One isoleucine lies at the heart of a helical patch on KhpA, a bacterial RNA-binding protein, and several side chains of our starting nanobody converge on it. Hydrophobic residues and small alanines lie nearby, along with threonines, asparagines and arginines.

The KhpA target: MKELLHYIVEFLVDSPKEIQITEVKGEGTLILELAVKPDDIGKVIGREGQTVRAIRTILNAASGNTGKRVVLEILE

The starting nanobody: QVQLQESGGGLVQAGGSLRLSCTASGRTISNYATGWFRQAPGKDREFVAAIIWGIPVTDNAGSVKGRFTISRDNAKNTVYLQMNSLKPEDTAVYYCAAENLDERSPEPGFAYWGQGTQVTVSS

Co-folded model of the target and the binder:
């Protein structure tokens, strides 16, 4: 899941070397904490949140095959 | 209002290839996550692949690793699933699905679904 998120975010940001993703595992839940360069936060969120909504949709679909719930958190 | 129409399913021998098509009408789908799910008899529906903004995403950790490729033709408002090296385990109804951008849905998800196309892989 971490690799999938990194793959997607690389296409969105201007500073891909600043991408940091932390996995926090819980019972049946995986939290992905995403940090990017501050100037790139808007590119990940997108206009009216459209971009981050699509990222969450894809992550949730892919995680369904494993039975885990995935939560994406964007760190400021 | 998005309508999704699958095509390209059928009977194919193991080791063969098939290309599924999903044509959208009602809206341009280029800004929406669009993808493929499948459901075999007696099993839960599973995610196969999705594409958004030209970024293809496949469940490479699952049973389709390396054999399926998703692509999109924006001019035709169509998403394709190229299935290679088919196995009997790939036998399922394949569904096209598209992201819900409706504000009435409080959470992200695939909300628009086609009726499905049957893929049968014989040994």
């Amino acid at each position: 899941m971490k690799e999938l998120l990194h793959y997607i975010v690389e296409f969105l940001v201007d500073s891909p070397k600043e991408i940091q993703i932390t996995e926090v595992k819980g019972e049946g839940t995986l939290i992905l904490e995403l940090a990017v360069k501050p100037d790139d936060i808007g590119k990940v969120i997108g206009r009216e949140g459209q971009t981050v909504r699509a990222i969450r949709t894809i992550l949730n679909a892919a995680s369904g095959n494993t039975g885990k719930r995935v939560v994406l958190e964007i760190l400021e | 209002q998005v309508q999704l129409q699958e095509s390209g399913g059928g009977l194919v021998q193991a080791g063969g290839s098939l290309r599924l098509s999903c044509t959208a009408s009602g809206r341009t789908i280029s800004n929406y996550a669009t993808g493929w799910f499948r459901q075999a008899p007696g099993k839960d529906r599973e995610f196969v692949a999705a594409i958004i903004w030209g970024i293809p995403v496949t469940d490479n950790a699952g049973s389709v690793k390396g054999r399926f490729t998703i692509s999109r033709d924006n001019a035709k408002n169509t998403v394709y699933l190229q299935m290679n090296s088919l196995k009997p385990e790939d036998t399922a109804v394949y569904y096209c699905a598209a992201e819900n951008l409706d504000e009435r849905s409080p959470e992200p998800g695939f909300a628009y679904w086609g009726q499905g196309t049957q893929v049968t892989v014989s040994s």

All structures here, and all gains or losses in binding, are computed rather than measured. Residues are numbered sequentially along each chain, not by an antibody scheme. Each design is built on the current lead, the best so far, and compared with it.

Q: Could isoleucine 55 to valine, glutamate 99 to tyrosine, leucine 101 to aspartate and proline 108 to lysine boost affinity? Binder Ile55 rests on target Tyr7 and Phe11, Glu99 on target Ala54, and Pro108 on target Arg56 and Thr57, while Leu101 grazes target Arg53.

A: No, predicted binding falls sharply. No reliable complex emerges, so the cause is unclear, though a lysine beside target Arg56 may be repelled.

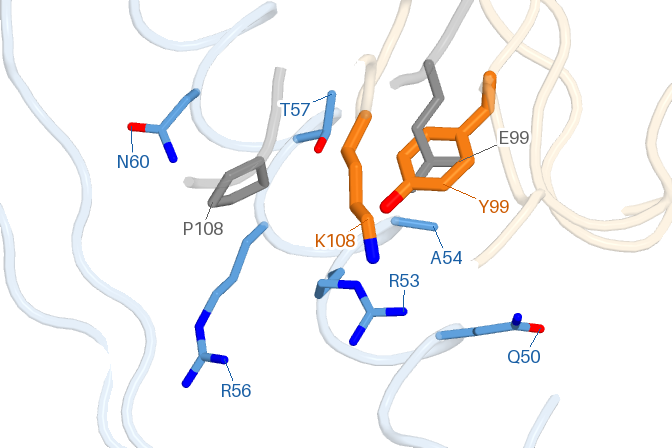
Glutamate 99 to tyrosine and proline 108 to lysine near target Ala54, Arg56 and Thr57, with old side chains gray, new ones orange and target residues blue. Only one of the repeated predictions is pictured each time, with dashes for its possible hydrogen bonds; the text counts only contacts that most of the models share.

Q: Do alanine 50 to threonine and isoleucine 52 to alanine favour binding? In the CDR2 loop, Ala50 brushes target Ile58, the central isoleucine, and Ile52 covers target Ala54 and Ile58.

A: They strongly disfavour predicted binding, and the binder cannot be placed with confidence. Shrinking Ile52 may uncover the hydrophobic centre, but the threonine could also contribute.

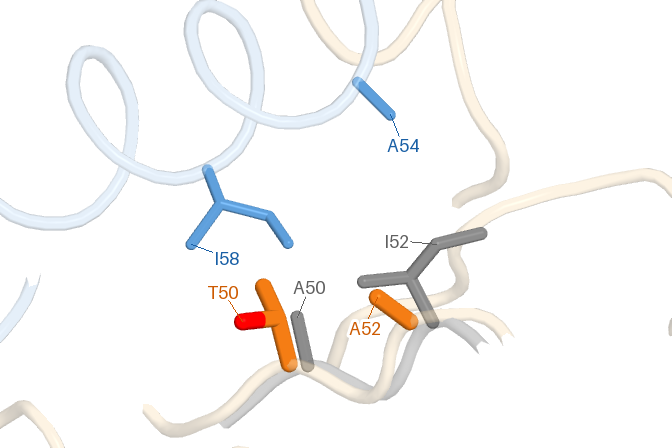
Isoleucine 52 to alanine and alanine 50 to threonine, overlaid on the lead's pose, with target Ala54 and Ile58.

Q: Does binding survive alanine 50 to glutamine, proline 56 to serine, valine 57 to isoleucine and glutamate 99 to aspartate? Ala50 skims target Ile58, Pro56 has a backbone hydrogen bond with target Tyr7, Val57 nestles against target Leu4, Ile8 and Ile58, and Glu99 meets target Ala54.

A: No, it is predicted to weaken greatly, with no dependable pose. Larger side chains at 50 and 57 might crowd target Ile58.

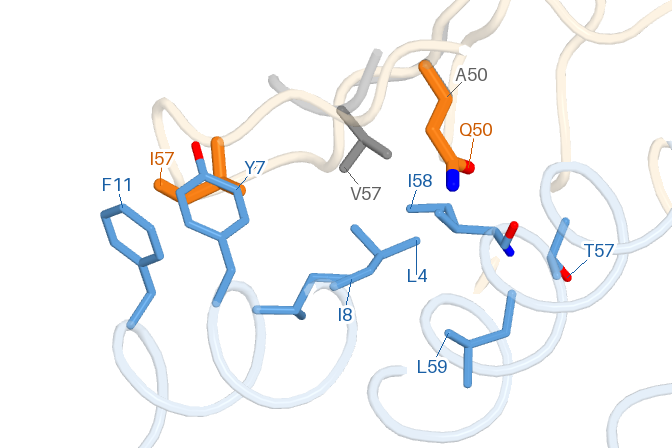
Valine 57 to isoleucine and alanine 50 to glutamine, overlaid on the lead's pose, with target Leu4, Ile8 and Ile58.

Q: Is binding enhanced by aspartate 102 to asparagine? This CDR3 residue only grazes target Arg53.

A: No, predicted binding is essentially unaltered, and the starting design stays. Asn102 forms a backbone hydrogen bond with that arginine, perhaps offset by the loss of a complementary charge.

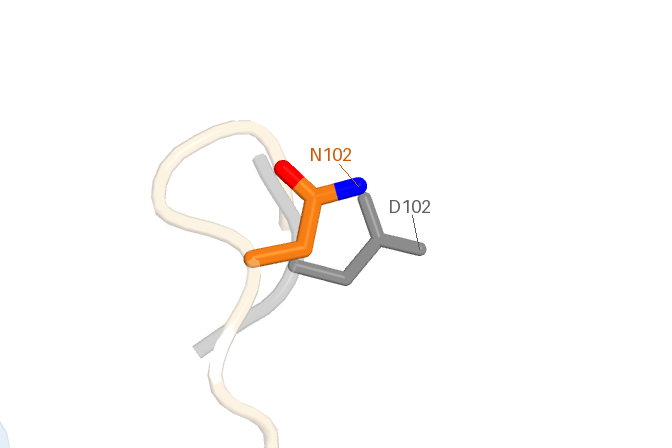
Aspartate 102 to asparagine, with no target residue close enough to draw.

Q: Do isoleucine 52 to leucine and tryptophan 53 to lysine improve complementarity? Ile52 lies on target Ala54 and Ile58, and Trp53 on target Leu12, Thr51 and Ala54.

A: Yes, modelled binding improves, and this becomes the current lead. Leu52 keeps both contacts and adds target Ile55, while Lys53 hydrogen-bonds to target Thr51. Binder Ala50 now settles against target Ile58, and binder Ile55 reaches target Leu12. Together, the substitutions seem to seat CDR2 more snugly.

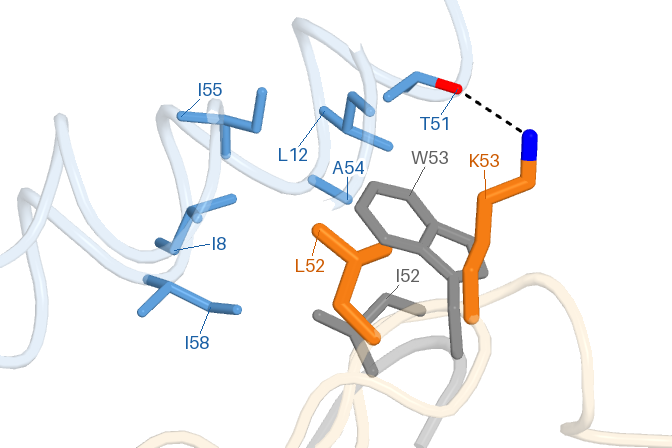
Isoleucine 52 to leucine and tryptophan 53 to lysine, with target Leu12, Thr51, Ile55 and Ile58.

Q: Could threonine 34 to methionine, aspartate 59 to threonine, leucine 101 to tyrosine and glycine 109 to phenylalanine boost affinity? Thr34 and Leu101 have no lasting target contact, Asp59 hydrogen-bonds to target Asn65, and Gly109 has a backbone hydrogen bond with target Thr57.

A: Yes, predicted binding rises, and all four carry forward. Tyr101 and Phe109 only brush target Arg53 and Thr57 respectively, and both old hydrogen bonds go, along with some other contacts. However, binder Pro108 gains a backbone hydrogen bond with target Asn60. CDR3 may sit better, though no single substitution can take the credit.

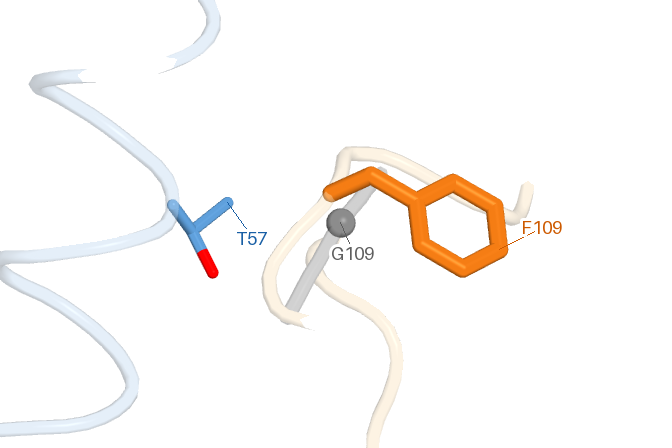
Glycine 109 to phenylalanine beside target Thr57.

Q: Does phenylalanine 110 to leucine favour or disfavour binding? The CDR3 ring lies against target Thr57 and Ala61.

A: It heavily disfavours computed binding. Leu110 holds Thr57 but loses Ala61, and the hydrogen bonds to target Thr51 and Asn60 disappear. Alanine leaves a shallow spot on a helix, and leucine is probably too small to cover it.

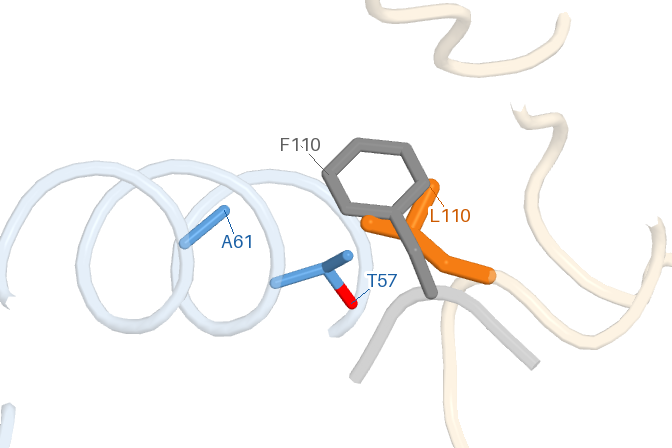
Phenylalanine 110 to leucine, with target Thr57 and Ala61.

Q: Does binding survive leucine 52 to isoleucine, lysine 53 to glutamate, threonine 59 to aspartate and phenylalanine 109 to glycine intact? Leu52 contacts target Ala54 and Ile58, Lys53 bonds to target Thr51, Thr59 has no stable partner, and Phe109 skims target Thr57.

A: No, it is expected to weaken. Glu53 still bonds to Thr51 and Gly109 regains its backbone bond, but binder Pro108 loses its bond to target Asn60, which may be part of the cost.

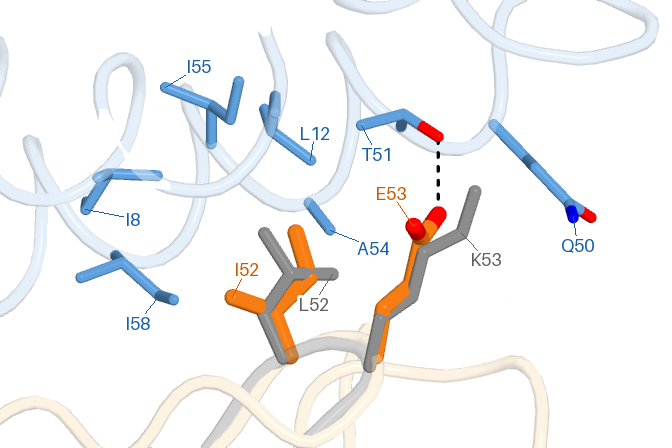
Leucine 52 to isoleucine and lysine 53 to glutamate, with target Thr51, Ala54 and Ile58.

Q: Is binding enhanced by arginine 104 to aspartate and proline 106 to aspartate? Arg104 makes no consistent target contact, and Pro106 lightly touches target Arg53.

A: No, modelled binding stays about level, and the current lead stands. The aspartates engage no more than their predecessors, so this part of CDR3 is probably too peripheral for the charges to matter.

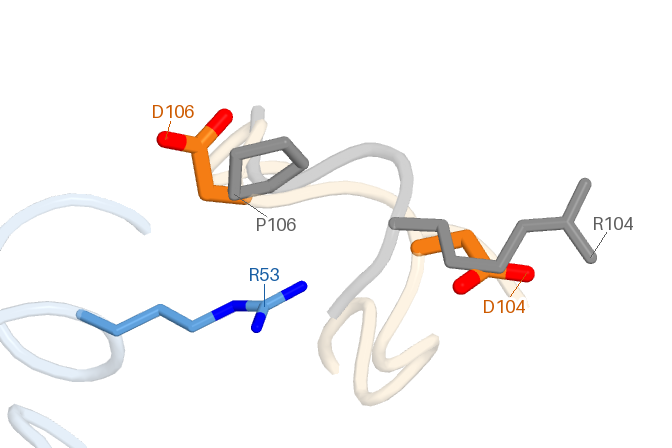
Proline 106 to aspartate and arginine 104 to aspartate, with target Arg53.

Q: Do alanine 33 to glycine, glutamate 99 to threonine, aspartate 102 to histidine and phenylalanine 110 to glutamine improve the fit? Ala33, in CDR1, touches target Ala54 and Ile58, Glu99 target Ala54 and Thr57, and Phe110 target Thr57 and Ala61. Asp102 now has a backbone hydrogen bond with target Arg53.

A: No, predicted binding worsens greatly, leaving no trustworthy pose. Losing the Phe110 ring is a plausible cause, given the leucine result.

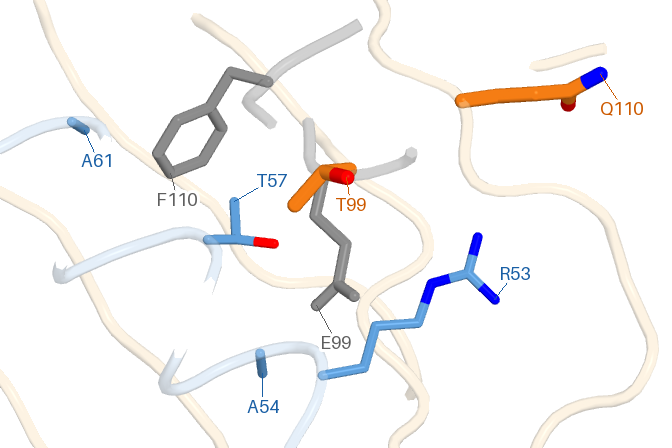
Glutamate 99 to threonine and phenylalanine 110 to glutamine, overlaid on the lead's pose, with target Ala54, Thr57 and Ala61.

Q: Could asparagine 31 to arginine, leucine 52 to valine, aspartate 102 to glutamate and serine 105 to tyrosine boost affinity? Asn31 grazes target Gln50, Leu52 covers target Ala54 and Ile58, Asp102 bonds to target Arg53, and Ser105 has no regular partner.

A: No, they reduce computed binding. Glu102 loses the arginine bond, while Arg31 and Tyr105 add no firm contact. Val52 touches the same residues but may fill the space less well.

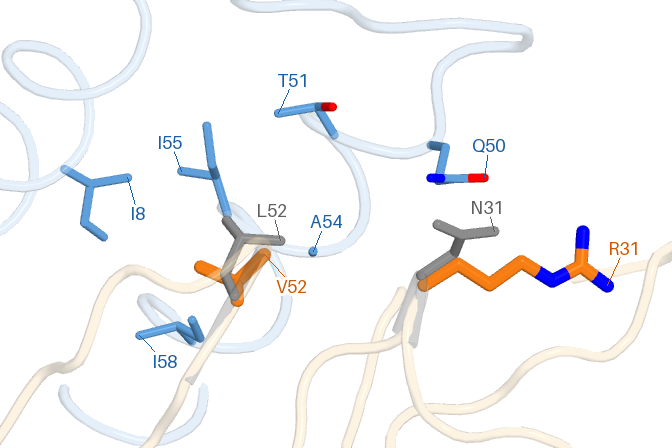
Leucine 52 to valine and asparagine 31 to arginine, with target Gln50, Ala54 and Ile58.

Q: Does threonine 58 to isoleucine favour or disfavour binding? This binder CDR2 residue has no persistent target contact.

A: It favours predicted binding and joins the current lead. The new side chain has no steady contact either, but its neighbour Val57 regains its hold on target Ile58. The benefit looks indirect, perhaps through steadying the strand that carries Val57.

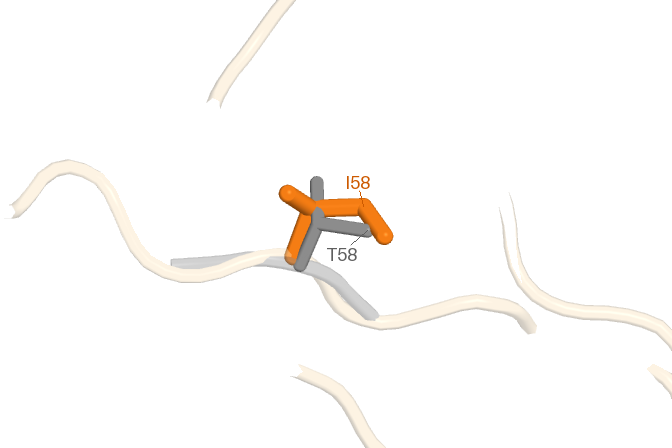
Binder threonine 58 to isoleucine, with no target residue near enough to draw.

Q: Does binding survive leucine 52 to isoleucine, lysine 53 to tryptophan, tyrosine 101 to valine and phenylalanine 109 to glycine? Leu52 meets target Ala54, Ile55 and Ile58, Lys53 bonds to target Thr51, and the two rings brush target Arg53 and Thr57 respectively.

A: No, modelled binding drops steeply. Trp53 and Gly109 recover their original contacts, but Ile52 misses target Ile55, binder Ile55 leaves target Leu12, and the bond to target Asn60 goes. Earlier gains in both loops appear to be undone.

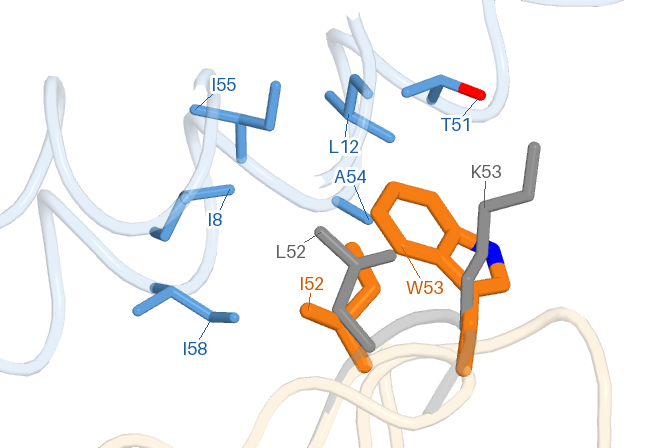
Leucine 52 to isoleucine and lysine 53 to tryptophan, with target Leu12, Thr51, Ile55 and Ile58.

Q: Is binding enhanced by tyrosine 101 to glycine? The ring makes only glancing contact with target Arg53.

A: No, predicted binding is diminished. Gly101 still grazes the arginine, but binder Pro108 loses its bond to target Asn60. Tyrosine may therefore help by supporting the shape of CDR3.

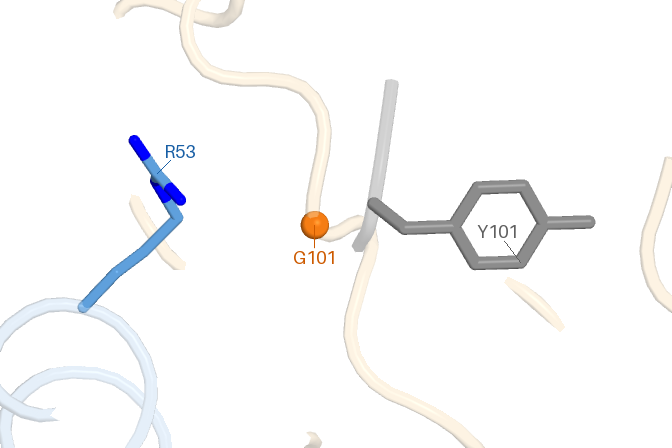
Tyrosine 101 to glycine near target Arg53.

Q: Does valine 57 to lysine improve complementarity? Val57 sits among target Leu4, Ile8 and Ile58.

A: No, computed binding becomes far worse. Lys57 finds no stable partner, and other binder residues lose contacts with target Tyr7, Thr51 and Ile58. New ones, including a salt bridge from binder Glu107 to target Arg69, do not compensate. This hydrophobic patch probably cannot accommodate a charge.

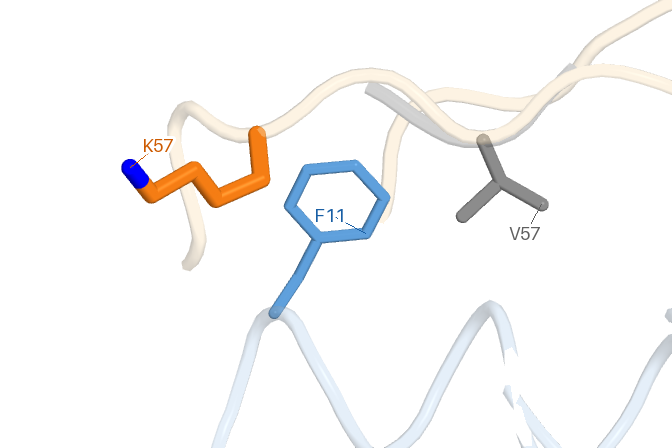
Valine 57 to lysine, with the lead overlaid on the variant's pose and target Phe11 drawn.

Q: Could alanine 33 to proline and asparagine 100 to aspartate boost affinity? Ala33 rests on target Ala54 and Ile58, and Asn100 has a backbone hydrogen bond with target Arg53.

A: No, a large loss is predicted. Asp100 keeps its bond and CDR3 gains some contacts, but Pro33 loses target Ile58. Proline's rigid ring may fit poorly where alanine tucked in.

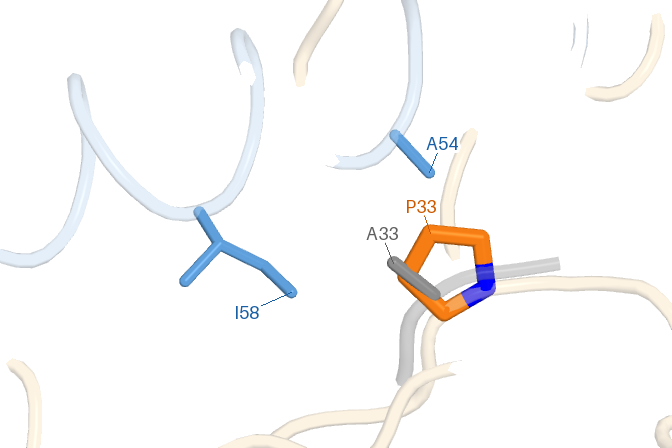
Alanine 33 to proline, with target Ala54 and Ile58.

Q: Do alanine 50 to leucine and tyrosine 101 to leucine favour binding? Ala50 presses on target Ile58, and Tyr101 skims target Arg53.

A: They strongly disfavour modelled binding, and no convincing complex forms. Earlier leads docked with Leu101, so crowding at 50 is the likelier culprit, although it is never tested alone.

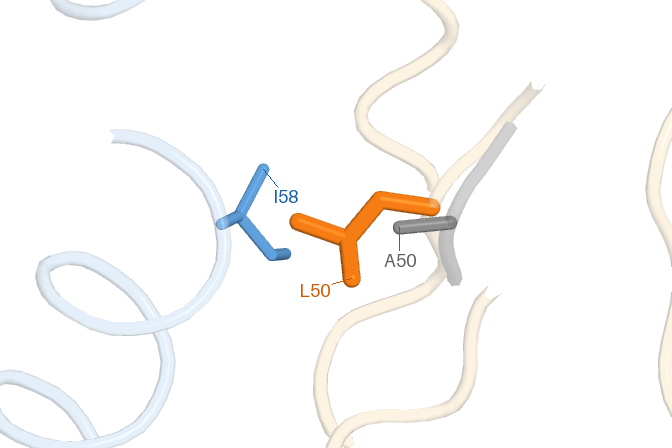
Alanine 50 to leucine, overlaid on the lead's pose, with target Ile58.

Q: Does binding survive alanine 33 to leucine, isoleucine 55 to tyrosine, glutamate 99 to lysine and tyrosine 101 to tryptophan? Ala33 touches target Ala54 and Ile58, and binder Ile55 contacts target Tyr7, Ile8, Phe11 and Leu12. Glu99 lies on target Ala54 and Thr57 and forms a salt bridge with target Arg53, which Tyr101 brushes.

A: No, it is predicted to weaken severely. The binder shifts, Tyr55 loses the hydrophobic cluster and the salt bridge goes, though Trp101 reaches target Gln50 and Ala54. Added bulk and a reversed charge could both be responsible.

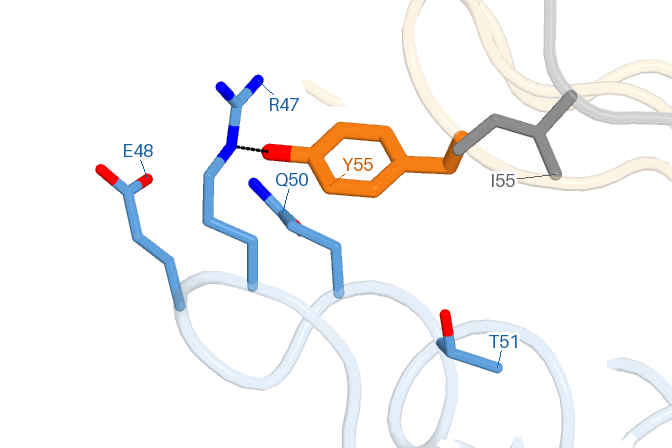
Isoleucine 55 to tyrosine, with the lead overlaid on the variant's pose, near target Arg47, Glu48, Gln50 and Thr51.

Q: Is binding enhanced by phenylalanine 110 to valine? The ring spans target Thr57 and Ala61.

A: No, expected binding is greatly diminished, and the pose becomes uncertain. Like leucine, valine probably lacks the ring's reach.

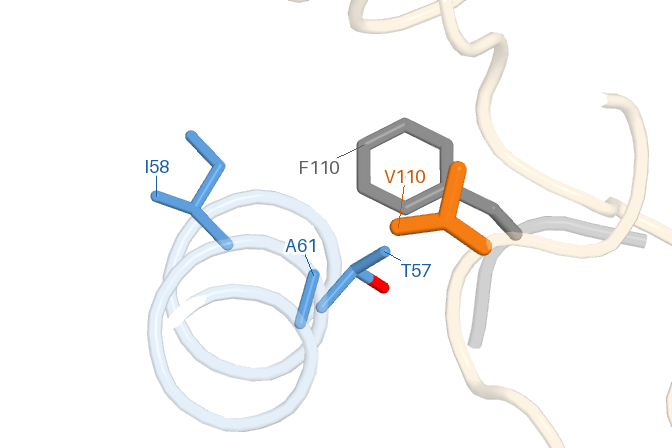
Phenylalanine 110 to valine, with target Thr57, Ile58 and Ala61.

The best design overall is the lead produced by threonine 58 to isoleucine. It carries binder Met34, Leu52, Lys53, Ile58, Thr59, Tyr101 and Phe109, has a confidently modelled interface, and is predicted to bind far better than the start.

Its sequence: QVQLQESGGGLVQAGGSLRLSCTASGRTISNYAMGWFRQAPGKDREFVAAILKGIPVITNAGSVKGRFTISRDNAKNTVYLQMNSLKPEDTAVYYCAAENYDERSPEPFFAYWGQGTQVTVSS

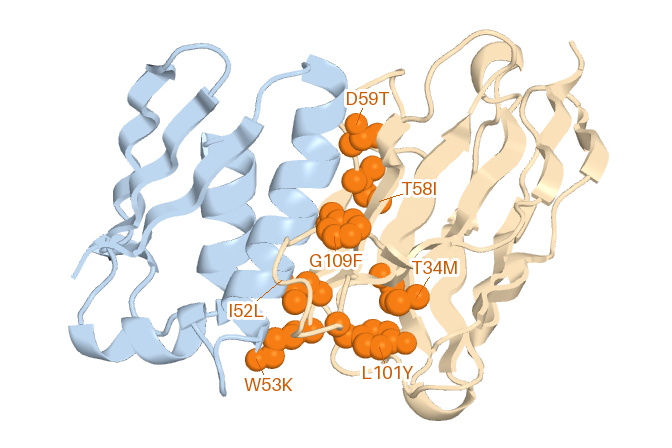
The whole final complex, with the target pale blue, the binder pale orange and side chains that differ from the start as orange spheres.

What does KhpA want from a binder? The predictions favour closely fitted hydrophobic side chains around target Ile58: small alanines at binder positions 33 and 50, leucine at 52 and valine at 57. Binder Ile55 extends this surface to target Tyr7, Ile8, Phe11 and Leu12, and Lys53, which arrives together with Leu52, offers a hydrogen bond to target Thr51. Around target Ala61 they favour aromatic rings, with binder Phe110 joining framework Phe37 and Phe47, neither of which is varied here.

Along the polar edge, the favoured design pairs binder Glu99 with target Arg53 and makes backbone hydrogen bonds from CDR3 to target Arg53 and Asn60. Isoleucine at binder position 58 and tyrosine at 101 seem to help indirectly, while 104 and 106 tolerate aspartate.

The predictions argue most directly against a lysine at 57, a smaller aliphatic residue at 110 and a glycine at 101. With less certainty, because these substitutions come in groups, they also discourage adding bulk at 33, 50 or 55, shrinking 52 and replacing Glu99.